Client: Which surface does this minibinder cover on its target, an HTH deoR-type domain-containing protein?

Target sequence: MTMKPLNTKEERRKNIHEAVRQNPMLTDSELANLFSVSQATIRLDRQALGIPEMRKRIKNAIQKNMISVDRYHGEIEILQLELNRKGLALITITSDMVDNSGYVPAEKMYGVSVELAKRLIGNKLDPTQVGNIKYKTAISAGKKLVVKMKVARVKETKEYIYIVFYDREHEVFRAKFIADIAVKGR

Starting binder: DIEIIEDEESILLFVRAYQALKSFLKTGDSKELKRLLRKAMKDKDRYLRKFARQVMRFADEYDREQAQ

Computed backbone of the complex, before any changes:
């Protein structure tokens, strides 16, 4: 009895899927070299697997890093995040974030800081946690701020969280939180 | 592995390159992106250099496909 082996095409496609999952920026040319097949074969394999074009894969990866804050509008993008340690984000201040003064109210900046702190620790913040802010420079619409996030210290059951916003190299707003590790649900 | 960029100048260059990438995805014009990526490929930060090399390959492939 001549049984066809399981299709090496199926093995190639599984490996292509894993490679693209690990690196969404792999080109068809790179995949063709990696698997020793033509680019046409790679394109057919992608189509069979439902793997989108490189441009769409990059757009999807960028969209995956964006967050939505229901109460506080703005474009917030998590650029780098190491859970429970450090993160880097970018926020674009939109016109709906400012009030009649033309500046972002402190309570909106505090709300953004709370959401970023929750993302950094992968958990909710207890409403009884200590939080403080310093609003150093008024923030207008159109500003693009770099946000540095960190767990500055862990002592016993407490995490000390800093969320700091920069306009270029100048700190314009900061929030500090003390969060209890025992309430983390991860 | 997560490698957070810590150097201030490297962070600024990374942010500029990231914004240029978003612009390139909208417009298809890679000129400003590639300028920033060439600088980022020489940066002291290892993560930024790796990011820059990956995005440069993407931009080069795209430009080749459009030039046909």

Consultant: The binder's opening loop and first helix lie across the target's strands, around Gln80, Leu88 and Leu90. Its third helix meets target Met25 and the helix bearing Met54, Arg55 and Ile58. All structures and binding outcomes here are computed, not measured.

Client: Round one is Tyr18→Lys, in the first helix. The tyrosine touches target Ile62 and Leu79 and hydrogen-bonds to Glu77. What should I expect?

Consultant: Expect roughly unchanged binding. Lysine keeps the Leu79 contact and forms a salt bridge with target Glu77, perhaps compensating for the lost ring. The start remains the parent, the design each round builds on.

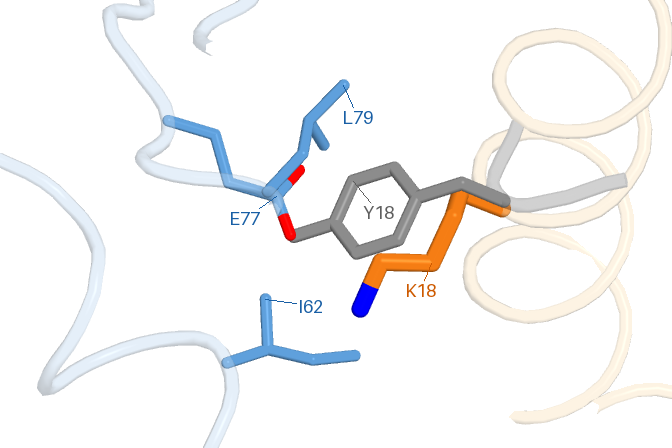
Tyr18→Lys, with the old side chain gray, the new one orange, and target Ile62, Glu77 and Leu79 blue. These views use one predicted model apiece and draw its polar contacts as dashes; some don't hold up in repeat predictions, and the text doesn't count them.

Client: Do Tyr18→Ile, Gln19→Met and Val55→Glu together favour binding? Besides the tyrosine's contacts, Gln19 touches target Leu90, and Val55 meets target Met25.

Consultant: They disfavour predicted binding, and no reliable placement emerges. Losing the bond to target Glu77 or putting a charge against Met25 could hurt, but neither is isolated.

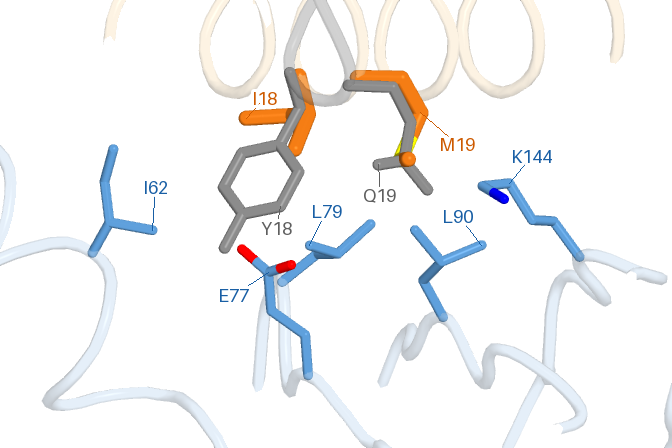
Tyr18→Ile and Gln19→Met near target Ile62, Glu77, Leu79 and Leu90.

Client: Is the variant with Phe14→Gln and Phe58→Leu a poorer binder? Phe14 rests against target Leu79, Gln80 and Leu88, and Phe58 against target Met54, Arg55 and Ile58.

Consultant: Yes, it is predicted to be poorer, with an uncertain position on the target. Removing both rings probably costs hydrophobic contact, though their shares can't be separated here.

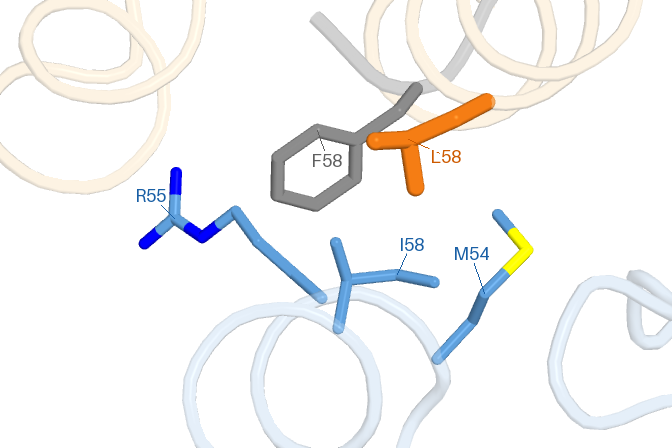
Phe58→Leu beside target Met54, Arg55 and Ile58.

Client: Is Arg16→Asp an upgrade? This first-helix arginine has no consistent partner on the target.

Consultant: Yes, a large predicted upgrade, and it becomes the parent. Aspartate forms a salt bridge with target Arg168. Reversing the charge likely turns an unfavourable neighbour into an attractive one.

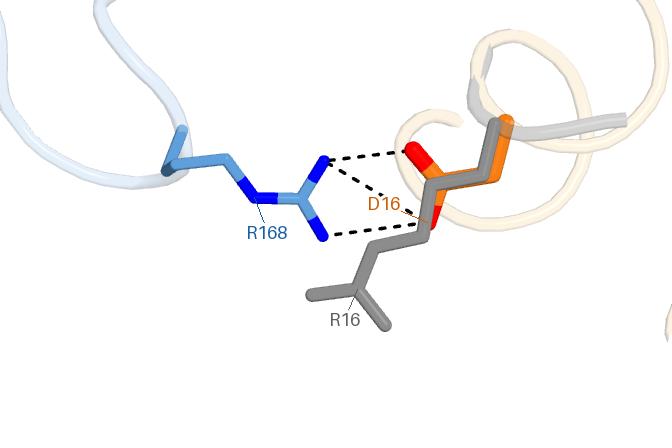
Arg16→Asp beside target Arg168.

Client: What would you expect from Ile4→Pro, Arg57→Lys and Glu61→Asp? In the loop, Ile4 touches target Gln80, Leu81 and Lys86. In the third helix, Arg57 pairs with target Glu30, while Glu61 hydrogen-bonds to target Thr27 and the backbone of Asp28 and Ser29.

Consultant: Expect weaker binding, likely. Lysine keeps the salt bridge, but proline trades target Leu81 for Glu82, and the shorter aspartate holds only Thr27. Either loss might be responsible.

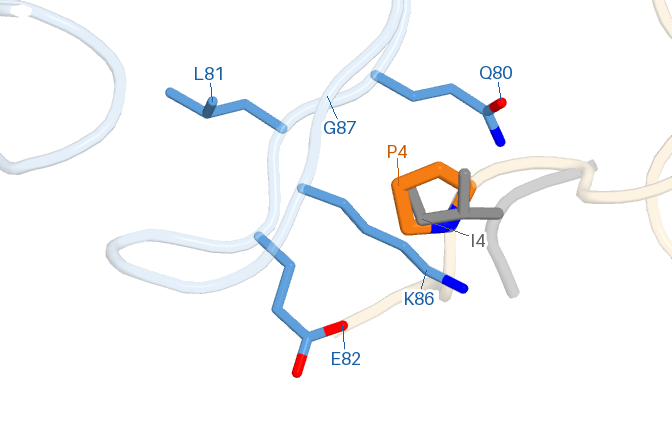
Ile4→Pro among target Gln80, Leu81, Glu82 and Lys86.

Client: Does Ile4→Arg alone, at that same loop contact, favour binding?

Consultant: It strongly disfavours binding in the predictions. Arginine touches only target Lys86, giving up Gln80 and Leu81. The site appears to prefer a branched hydrophobic group to a positive charge beside a lysine.

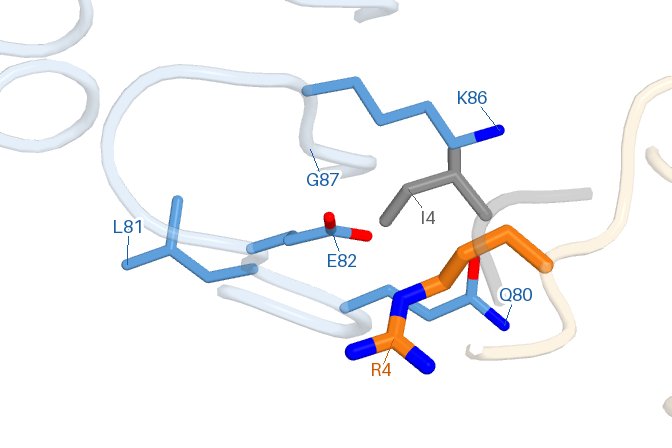
Ile4→Arg among target Gln80, Leu81, Glu82 and Lys86.

Client: Is Phe58→Ser a poorer binder than the parent? It removes the ring lying against target Met54, Arg55 and Ile58.

Consultant: No, it is predicted to be about equivalent, and the parent stays. Serine reaches only Met54, suggesting that the ring contributes less than its contacts imply.

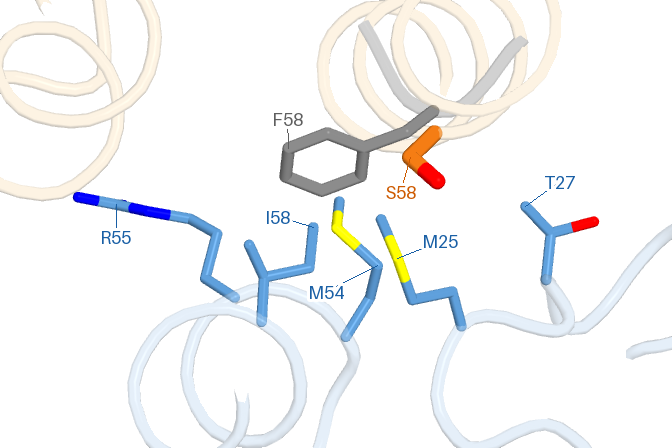
Phe58→Ser near target Met54, Arg55 and Ile58.

Client: Are Ile11→Leu, Leu21→Ile and Glu61→Asn an upgrade? Ile11 touches target Leu88 and Lys148, Leu21 touches target Ile58, and Glu61 bonds around target Thr27.

Consultant: No, a large predicted downgrade, without a dependable bound arrangement to explain it. Leucine and isoleucine branch differently, so even those swaps might disturb the fit, but no single change can be blamed.

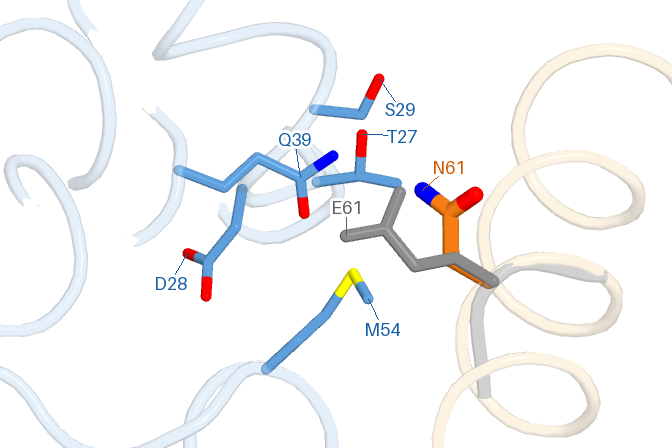
Glu61→Asn, overlaid on the parent's pose, near target Thr27, Asp28 and Ser29.

Client: What about Ile4→Arg with Ile5→Ser? Ile4 lies against target Gln80, Leu81 and Lys86, and the backbone of binder Ile5 bonds to that glutamine.

Consultant: Expect much weaker binding. The variant can't be placed with confidence. The arginine was very damaging alone, so it may suffice to explain this; serine evidently offers no rescue.

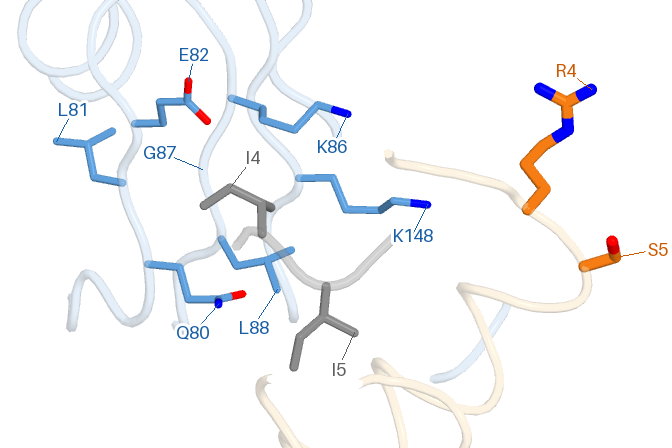
Ile4→Arg and Ile5→Ser, overlaid on the parent's pose, near target Gln80, Leu81 and Lys86.

Client: Do Ile11→Glu, Asp16→Trp and Val55→Met favour binding? Ile11 meets target Leu88 and Lys148, Asp16 pairs with target Arg168, and Val55 touches target Met25.

Consultant: They disfavour modelled binding. Glutamate gains salt bridges to target Lys86 and Lys148, and methionine keeps the Met25 contact. However, tryptophan only grazes Arg168, and binder Glu8 loses its bridge to Lys148. The new charge pairs may not repay those lost.

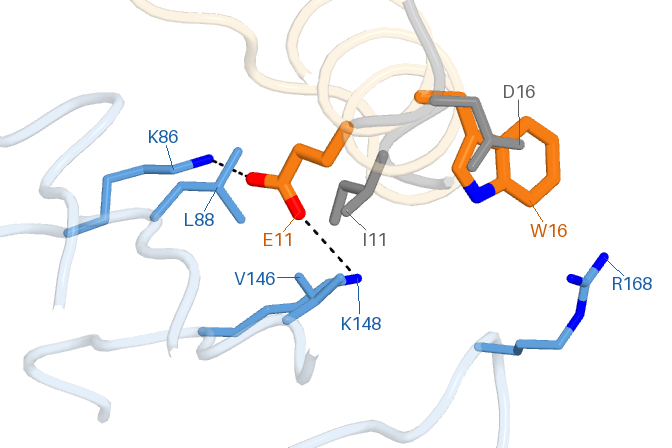
Ile11→Glu and Asp16→Trp near target Lys86, Leu88, Lys148 and Arg168.

Client: Is the variant with Gln19→Leu and Phe51→Trp poorer? In the parent, Gln19 contacts target Leu90 and Lys144, while Phe51 just brushes target Met25.

Consultant: No, it is predicted to bind better and becomes the parent. Both positions keep their partners, so the contacts don't settle why. Nonpolar leucine plausibly suits target Leu90 better, although the tryptophan may contribute.

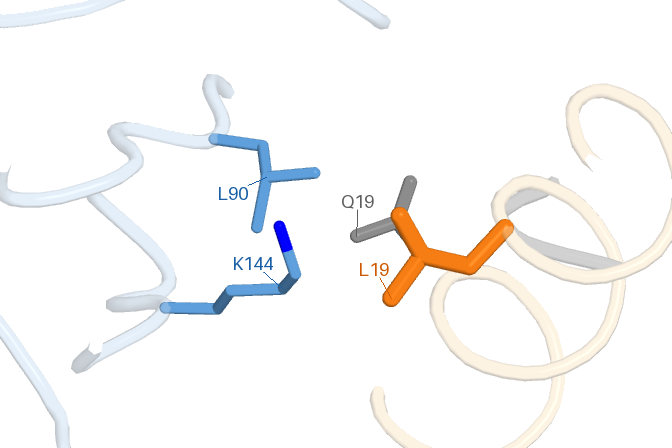
Gln19→Leu beside target Leu90 and Lys144.

Client: Is Leu25→Lys an upgrade? This first-helix leucine sits against target Ile58 and Lys59, and its backbone bonds to target Arg55.

Consultant: No, a predicted downgrade. Lysine only skims target Ile62 and Gln63, and the binder shifts, losing hydrogen bonds to target Thr27 and Arg55. A positive charge probably fits poorly between an isoleucine and another lysine.

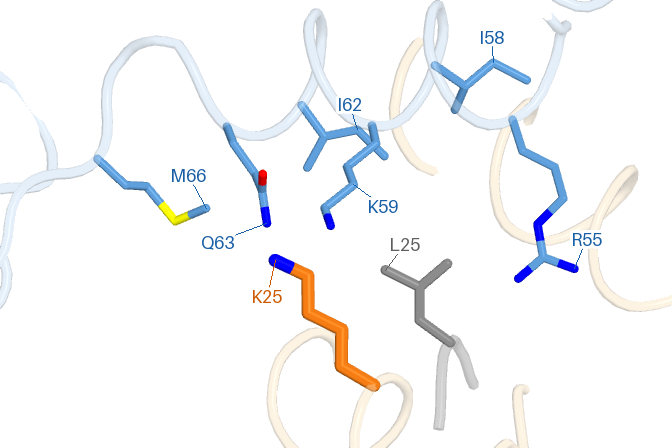
Leu25→Lys near target Ile58, Lys59, Ile62 and Gln63.

Client: What would you expect from Asp16→Glu, Lys22→Leu and Phe58→Val? Asp16 pairs with target Arg168, Lys22 pairs with target Glu77, and Phe58 covers target Met54, Arg55 and Ile58.

Consultant: Expect far weaker binding. Glutamate finds no lasting partner, leucine touches target Ile62, and valine meets target Met25, Met54 and Ile58. Since position 58 tolerated serine, the lost salt bridges are the likelier cause. Keeping a charge doesn't guarantee keeping its geometry.

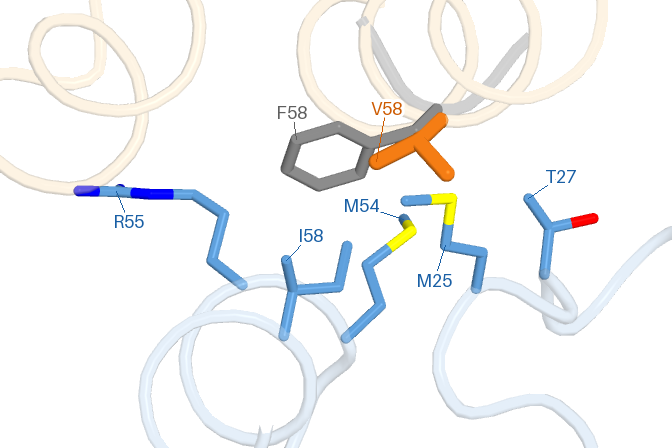
Phe58→Val near target Met25, Met54, Arg55 and Ile58.

Client: Do Phe58→Leu and Glu61→Ile favour binding? They replace that same ring and the glutamate bonded to target Thr27 and Asp28.

Consultant: They neither help nor hurt predicted binding appreciably, so the parent stays. The binder shifts, with leucine on target Ile62 and isoleucine on target Met54 and Ile58. New hydrophobic contacts may offset the lost hydrogen bonds.

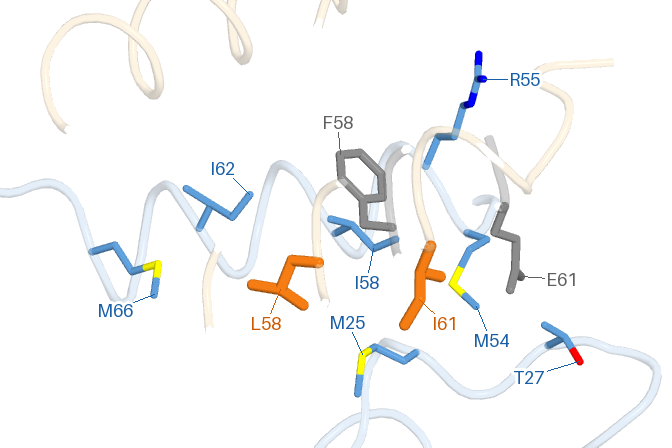
Phe58→Leu and Glu61→Ile near target Thr27, Met54, Ile58 and Ile62.

Client: Is the variant with Asp1→Ser, Glu8→Met and Glu61→Asn poorer? Asp1 has no regular contact, Glu8 pairs with target Lys148, and Glu61 makes its hydrogen bonds close to the negative charge of target Asp28.

Consultant: No, it is a better binder by prediction and becomes the parent. Serine lightly touches target Glu82 and Arg85, which now bond to the backbone of binder Ile2. Methionine lies against target Tyr166 and Glu169, while asparagine has no stable contact. Better loop anchoring, new packing or reduced repulsion could each contribute.

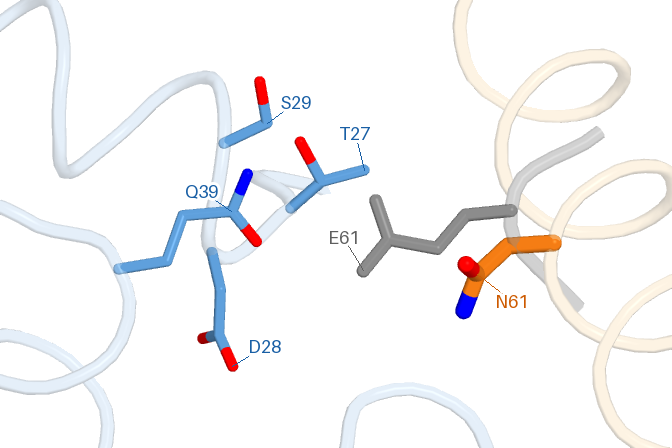
Glu61→Asn near target Thr27, Asp28, Ser29 and Gln39.

Client: Are Met8→Tyr and Leu19→Asp an upgrade? Met8 touches target Tyr166 and Glu169, and Leu19 touches target Leu90 and Lys144.

Consultant: No, a large predicted downgrade. Tyrosine hydrogen-bonds to target Arg168, but aspartate gives up leucine's contacts and sits near the like charge of target Glu77. That mismatch is a plausible cause, though the changes aren't separated.

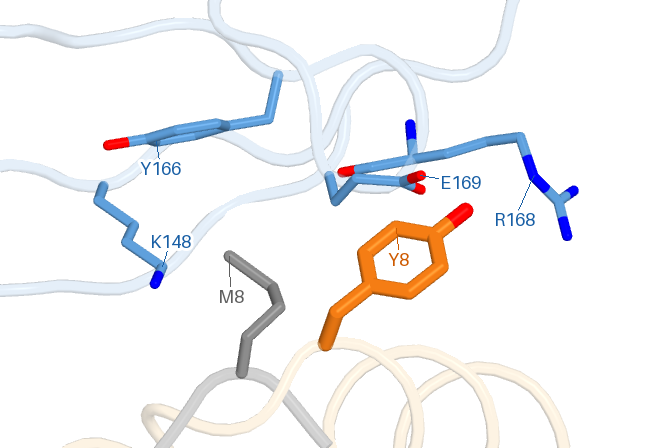
Met8→Tyr near target Lys148, Tyr166, Arg168 and Glu169.

Client: Which design is best overall?

Consultant: The one from round fifteen, carrying Asp1→Ser, Glu8→Met, Arg16→Asp, Gln19→Leu, Phe51→Trp and Glu61→Asn. It is predicted to bind far better than the start, with a confidently modelled interface.

Its sequence: SIEIIEDMESILLFVDAYLALKSFLKTGDSKELKRLLRKAMKDKDRYLRKWARQVMRFADNYDREQAQ

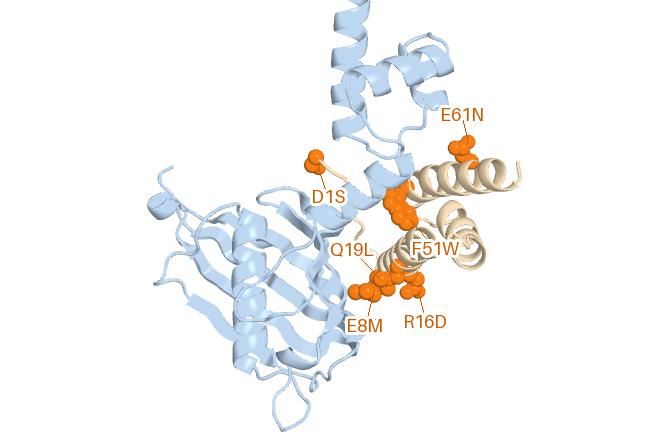
The whole final complex, with the target pale blue, the binder pale orange and the side chains that differ from the start as orange spheres.

Client: So what does this target want from a binder?

Consultant: The predictions most clearly favour aspartate at binder position 16, facing target Arg168, and hydrophobic side chains at two anchors: Ile4 against target Gln80 and Leu81, and Leu25 against target Ile58. Combined changes suggest, less firmly, keeping binder Ile11, Phe14 and Leu19 nonpolar over the target's strand leucines, and binder Lys22 paired with target Glu77. There is more freedom at binder position 18, which accepts lysine, and at 58, which accepts serine.

Avoid positive charges at binder positions 4, 16 and 25, and probably an acid at 19. Be wary even of glutamate at 16, where only aspartate makes the modelled salt bridge among the residues tried.